Two-helix minibinder against a MarR-type domain: working through the edits

The target is an HTH marR-type domain-containing protein from Acidiplasma, and the sequence used may be only one domain of it. MarR-family proteins are typically DNA-binding transcription regulators. Everything here, structures and binding effects alike, was inferred by computation, not observed in an experiment.

Target sequence: MDDTLEIWEYLDKILGCYIKKIKLRLEKDGLTITDYKIIYLLTKGQQPMKNIAGELSLANGWVTDIVDRLERKNLLLRKHDMNDRRIVNVELTKEGRNYYEELGLFIKNIISESLKNLNKDEIENFKLILNKISDAIGTELLKSN

The site is built almost entirely from target helices. One part is greasy and aromatic, with W8, L11, I14, L15, Y18, I19 and I22 near the start of the chain and I33, Y36 and Y40 further on. Another runs from Y100 to L142, where I111, L115, F126, L130 and I137 sit among charged residues such as K108, K127 and E124. D12 and K37 add a negative and a positive spot.

The binder is a 63-residue minibinder whose two helices both touch the target.

Starting binder: DDDDEDEDEEEEEERLAAGRELMAVFEALVALRKELNDDGDDDDEDRLDLAIFMYHHLRDYLQ

The two are predicted to dock like this:
Amino acid sequence: MDDTLEIWEYLDKILGCYIKKIKLRLEKDGLTITDYKIIYLLTKGQQPMKNIAGELSLANGWVTDIVDRLERKNLLLRKHDMNDRRIVNVELTKEGRNYYEELGLFIKNIISESLKNLNKDEIENFKLILNKISDAIGTELLKSN
Amino acid sequence: DDDDEDEDEEEEEERLAAGRELMAVFEALVALRKELNDDGDDDDEDRLDLAIFMYHHLRDYLQ
Repeated sequence: MDDTLEIWEYLDKILGCYIKKIKLRLEKDGLTITDYKIIYLLTKGQQPMKNIAGELSLANGWVTDIVDRLERKNLLLRKHDMNDRRIVNVELTKEGRNYYEELGLFIKNIISESLKNLNKDEIENFKLILNKISDAIGTELLKSN
Repeated sequence: DDDDEDEDEEEEEERLAAGRELMAVFEALVALRKELNDDGDDDDEDRLDLAIFMYHHLRDYLQ
């Protein structure tokens, strides 16, 4: 029997559980994962609309529809550039920033709860195992991109 | 022992650090599956994106 496949199946199930919980939380709030991607980008500062489309590989019309919806929810706002009206900049409102922080606390709680039954030695061993796995499969995707 | 509050906070930080490393592993594994497998499954893109975002939330918190 291939223990490697069993380990992969366990990891995939754990990730699936996290994603399901986050998707359900976003749905309860009237949001999608794409909505959250846009909110995340805007935590780094205001962005031109075409930067959002490019970063997320979305058609411009899709981005416009999403921004309209998020603006109606008061999570972000648009500003036309006074010098070049073809440029529309988007930024988070205070409510959008607060939502991002609340979702961050929700995410931290999901992860903390999933690991709560591990004692101190088990946590340390788990970290070592995860580092070995990361090293083996290349960690360049894990850097701040 | 009057250190209980400090140990609880340190335990939570270590747990979240392990969680951060777990998200890093998830990000790498989903990226490999996407690279090897092809079909353009939208669920795989959501999985990769969420693993990245969860990692960044944990990194920001542990700062």

In the starting model, helix 1 lays L22, F26 and L29 against the target's hydrophobic residues, while R33 pairs with target D12. Helix 2 adds L50, F53 and M54, plus R47 to D12 and D49 to K37. This was the first current lead.

1. The first variant was E14D+R15E+E21R, all on helix 1. When it was modeled, the complex with the target was essentially unaffected, so the start stayed the current lead. E14 had only grazed target I123 and K127; D14 formed a salt bridge with K127 but sat near E124, a like charge. E15 lost R15's packing on L115. R21 kept the contact with L130 and gained a hydrogen bond to N131, but came close to K127, also positive. Gains and losses may simply have offset each other.

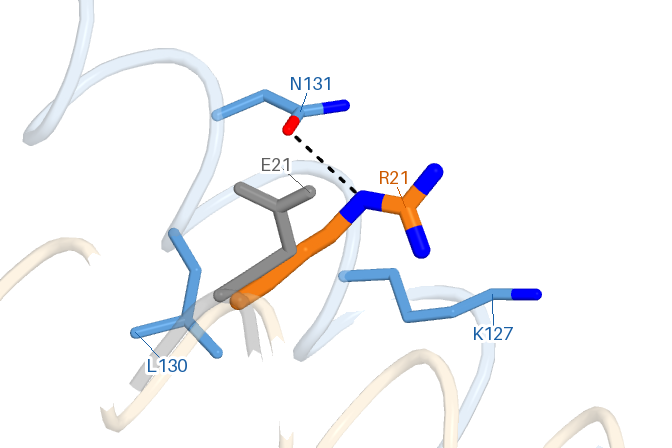
Close-up of E21R, with the old side chain in gray, the new one in orange and target residues K127, L130 and N131 in blue. Dashes in these pictures mark polar contacts in a single prediction; some don't hold up in repeat predictions, and the text doesn't count them.

2. Next came R15K+L29P on helix 1 and L50G on helix 2. This combination was predicted to render the binder less potent at binding the target, and the start remained the lead. R15 had packed on target L115, L29 on W8 and I137, and L50 on I19, I33 and Y36. The new pose was too uncertain to read contacts from. Proline tends to disrupt a helix and glycine has no side chain to pack, so either could have contributed.

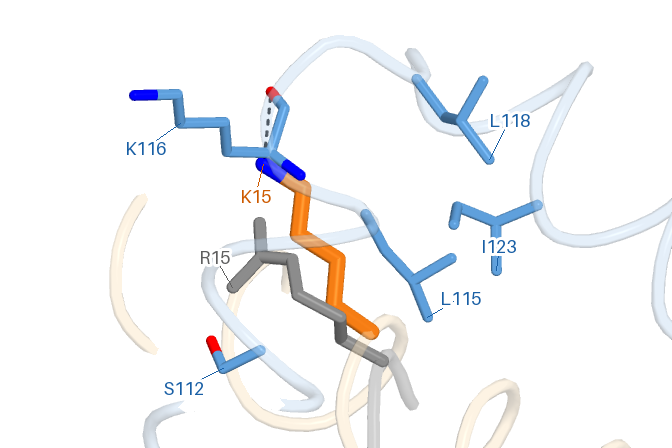
Close-up of R15K, with target residues S112, L115, K116, L118 and I123.

3. The variant E27Y+L50D+Y61L changed one residue on helix 1 and two on helix 2. Put simply, it was predicted to make this binder stick to the target about as before, and the lead did not change. E27 had no steady partner, L50 packed on target I19, I33 and Y36, and Y61 lay against K108. An acid in L50's greasy surroundings looks unfavorable on paper, yet no net cost appeared. Without a dependable pose, the contacts don't explain why.

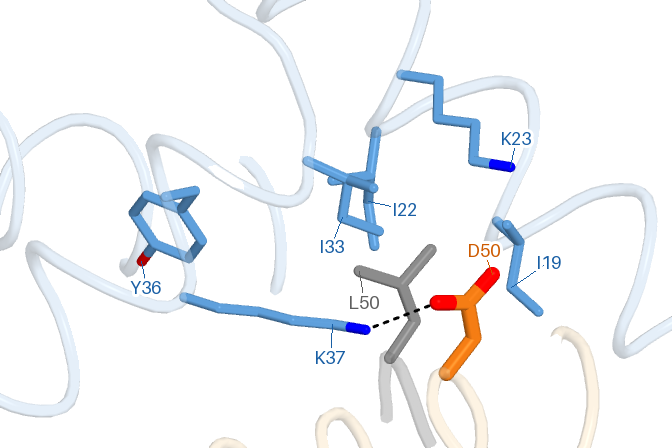
Close-up of L50D, with target residues I19, I22, K23, I33, Y36 and K37.

4. E14V+A31Y on helix 1 was joined by F53Y on helix 2. The edited form of the binder was predicted to grip the target about as tightly, so the start was still the lead. E14 made only slight contact with target I123 and K127, and A31 had no lasting contact. F53 packed on Y36, K37 and Y40. Tyrosine keeps the aromatic ring and adds a polar hydroxyl, which may be why the change at 53 was tolerated, though the new contacts could not be placed reliably.

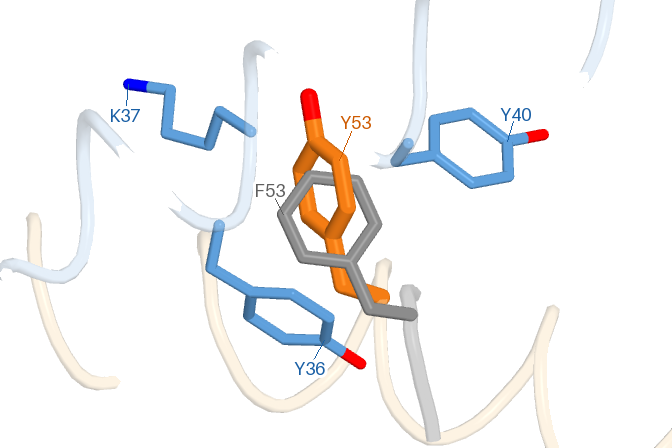
Close-up of F53Y, with target residues Y36, K37 and Y40.

5. L16W+F26Y on helix 1 went in with R59Y on helix 2. When this variant was modeled, the complex with the target was destabilized, and the lead stayed put. L16 had packed on target K108, and F26 sat among L11, I14, L15 and Y18; R59 had no steady contact. F26Y puts a polar hydroxyl into a mostly greasy pocket, a possible penalty, but L16W is just as open to suspicion and the pose was unclear.

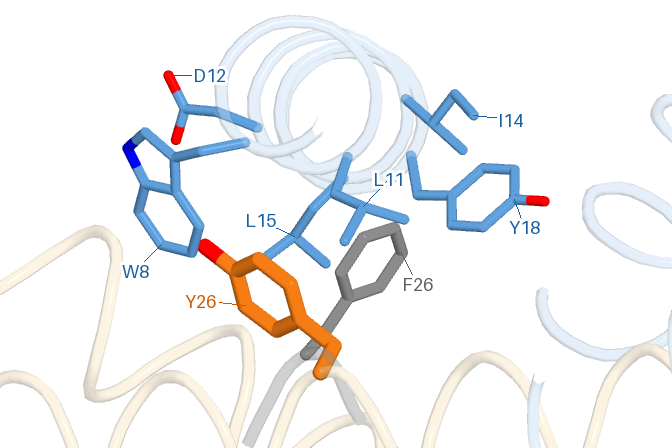
Close-up of F26Y, with target residues W8, L11, D12, I14, L15 and Y18.

6. Here L29Y+R33L on helix 1 met I52S on helix 2. The trio was predicted to render the binder neither more nor less potent at binding the target, leaving the start as the lead. This pose was readable: Y29 kept the contact with target W8 but lost I137, and L33 gave up R33's salt bridge with D12. I52 touched nothing steadily before or after. The D12 pairing from R33 therefore looks dispensable in this setting, perhaps because R47 also pairs with D12.

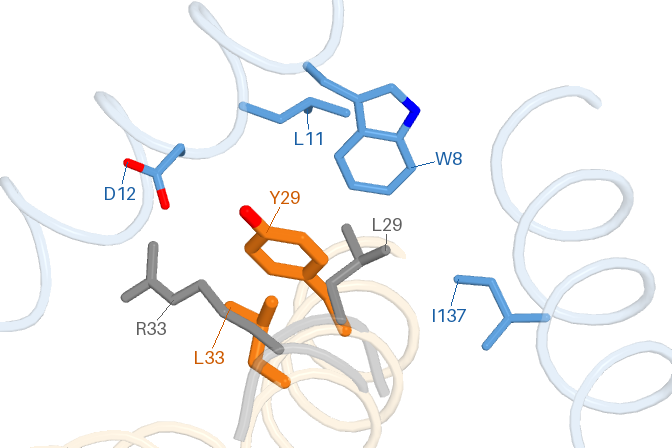
Close-up of L29Y and R33L, with target residues W8, L11, D12 and I137.

7. F26R on helix 1 was combined with R47H+H56W on helix 2. Put simply, this was predicted to make the binder stick to the target less tightly, and the start was kept. F26 had filled the space by target L11, I14, L15 and Y18; R47 paired with D12 and packed on I19; H56 packed on Y40. A charged arginine suits that greasy pocket poorly, which is a plausible reason, but the three edits can't be separated and no new contacts could be trusted.

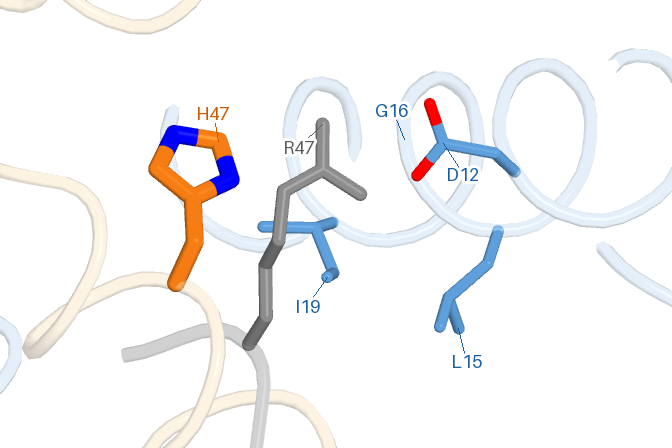
Close-up of R47H, with target residues D12, L15, G16 and I19.

8. A24L+E27D on helix 1 and D60N on helix 2 changed residues at the edge of the interface. The edited binder was predicted to grip the target less tightly, so the lead held. A24 and E27 had no steady target contact, and D60 only brushed Y100. With so little to lose and no reliable new pose, the contacts offer no explanation.

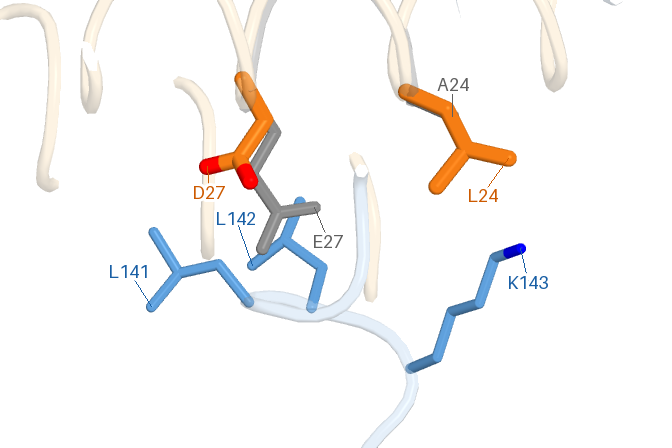
Close-up of A24L and E27D, with target residues L141, L142 and K143.

9. F26M on helix 1 was tested with L58I+Y61V on helix 2. When it was modeled, the complex with the target was about as stable as before, and the start remained the lead. F26 packed on target L11, I14, L15 and Y18, L58 on K108 and I111, and Y61 on K108. All three replacements are hydrophobic, which may be why the set was tolerated, although the new packing was not resolved.

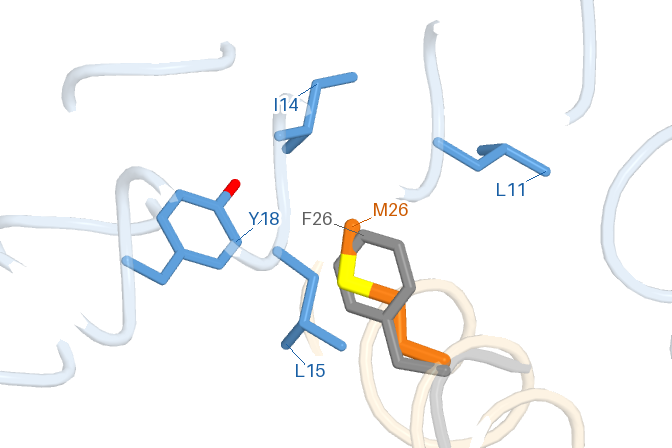
Close-up of F26M, with target residues L11, I14, L15 and Y18.

10. E14K+G19A on helix 1 was paired with R47H on helix 2. This variant was predicted to render the binder neither more nor less potent at binding the target, and the lead was unchanged. E14 and G19 had made only slight contacts, with target I123 and K127 and with I111 and L115. R47 had its salt bridge to D12 and packing on I19. Since R47H was present here without a net loss, it is probably not enough by itself to account for variant 7.

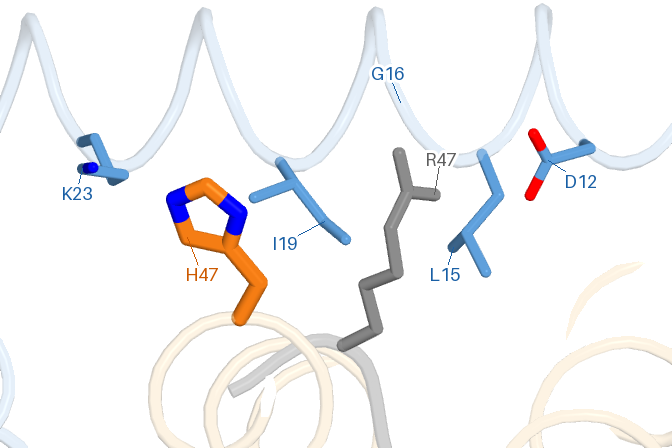
Close-up of R47H, with target residues D12, L15, G16, I19 and K23.

11. A28Q+L29M on helix 1 came with F53I on helix 2. Put simply, this set was predicted to make the binder stick to the target far more tightly, and it became the current lead. A28 had touched only target I137; Q28 hydrogen-bonded to S134, both side chain and backbone, and packed on S134, I137 and L141. M29 kept W8, swapped I137 for L11 and D12, and I53 held Y36 and Y40 but let go of K37. Elsewhere, D46 gained a salt bridge with K37. Glutamine can both hydrogen-bond and pack, a likely contributor, but the edits were not tested apart.

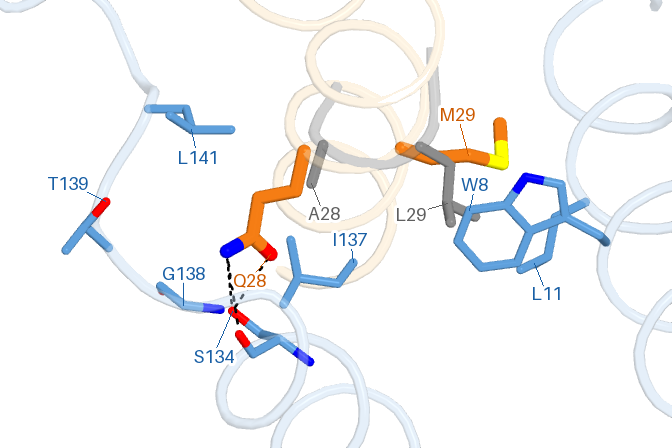
Close-up of A28Q and L29M, with target residues W8, L11, S134, I137, G138, T139 and L141.

12. Built on that new lead, R15K on helix 1 joined D46R+Y55W on helix 2. The result was predicted to grip the target far less tightly, so variant 11 stayed the lead. R15 now packed on target S112, L115, K116 and I123, D46 paired with K37, and Y55 packed on L142. D46R would replace an attraction to K37 with like charges, a reasonable suspect, though the pose was unsettled and the other edits may matter too.

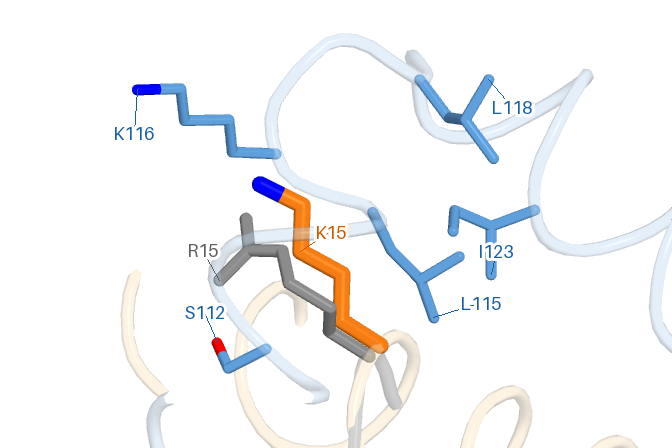
Close-up of R15K, with target residues S112, L115, K116, L118 and I123.

13. L16R+F26V on helix 1 was combined with I53M on helix 2. When it was modeled, the complex with the target was strongly destabilized, and variant 11 was kept. L16 had packed on target K108 and S112, F26 on L11, I14, L15 and Y18, and I53 on Y36 and Y40. L16R sets a positive charge near K108, and that may have hurt, but the blame can't be divided among the three.

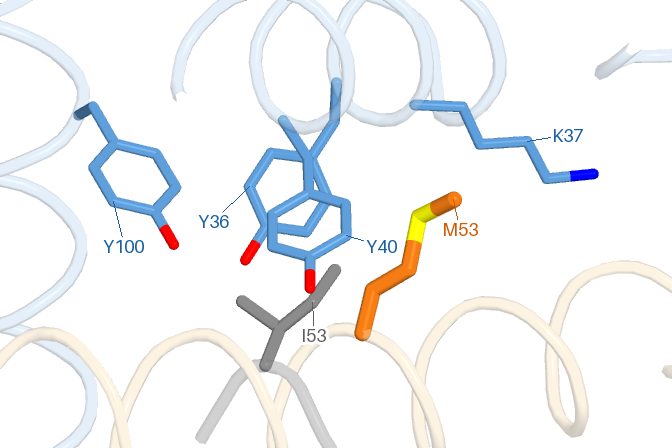
Close-up of I53M, with target residues Y36, K37, Y40 and Y100.

14. Q28I+M29R on helix 1 and I53W on helix 2 altered the same three positions as variant 11. The combination was predicted to render the binder far less potent at binding the target, and the lead did not move. Q28 had its hydrogen bonds to target S134, M29 packed on W8, L11 and D12, and I53 on Y36 and Y40. Isoleucine's side chain cannot hydrogen-bond to S134, so that loss probably contributed, with the other two edits still in play.

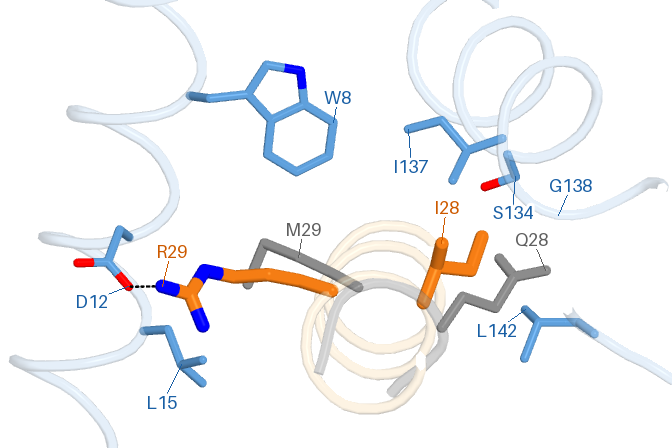
Close-up of Q28I and M29R, with target residues W8, D12, L15, S134, I137, G138 and L142.

15. R15F+L22I+F26W fell entirely on helix 1. Put simply, it was predicted to make this binder stick to the target far less tightly, so variant 11 remained the lead. R15 packed around target L115, L22 on F126 and L130, and F26 on L11, I14, L15 and Y18. Tryptophan is larger than phenylalanine and may not fit the space at 26, but the uncertain pose leaves this open.

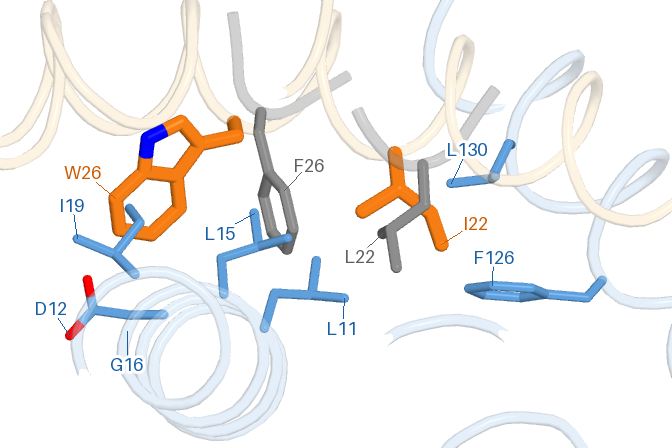
Close-up of F26W and L22I, with target residues L11, D12, L15, G16, I19, F126 and L130.

16. L16V+A17E on helix 1 was joined by L50M on helix 2. This form of the binder was predicted to grip the target more tightly, and it replaced variant 11 as the lead. V16 kept its packing on target K108 but lost S112. A17 had barely met K127, whereas E17 formed a salt bridge with it. M50 stayed on I19 and I33, trading Y36 for I22. The new opposite-charge pair with K127 is a likely help, but its share can't be isolated.

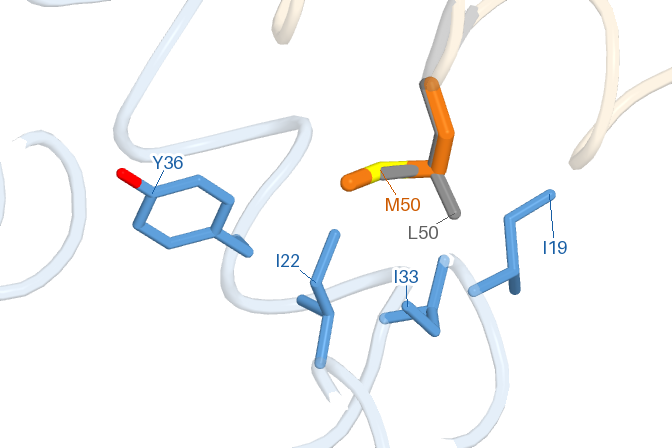
Close-up of L50M, with target residues I19, I22, I33 and Y36.

The overall best design is variant 16, which carries A28Q, L29M and F53I plus L16V, A17E and L50M. It was predicted to bind far better than the start.

Final binder: DDDDEDEDEEEEEERVEAGRELMAVFEQMVALRKELNDDGDDDDEDRLDMAIIMYHHLRDYLQ

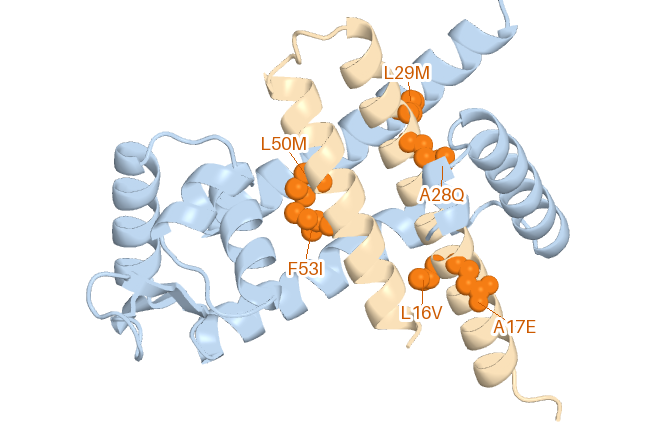
The whole final complex, with the target in pale blue, the binder in pale orange and the side chains that differ from the start shown as orange spheres.

What does this target seem to want? The predictions favor a hydrophobic core: F26 against L11, I14, L15 and Y18, L22 against F126 and L130, and M54 against Y18, I22, I107 and I111. At 26, methionine was tolerated, while every set carrying Y, R, V or W there fared worse, always with other edits alongside. Position 50 favors methionine beside I19, I22 and I33, yet aspartate there showed no net cost, so that lesson is soft. Position 53 does well with isoleucine near Y36 and Y40; methionine and tryptophan appeared only in sets that lost badly.

Around that core, the predictions favor glutamine at 28, which can reach S134 and still pack, and an uncharged, flexible methionine at 29 by W8. Acids suit the lysines: E17 for K127, and D46 and D49 for K37. R47 pairs with D12, though histidine there was tolerated once. The things to avoid, as far as grouped edits can show, are positive charge near K37 or K108, arginine at 26 or 29, and proline or glycine within the contacting helices.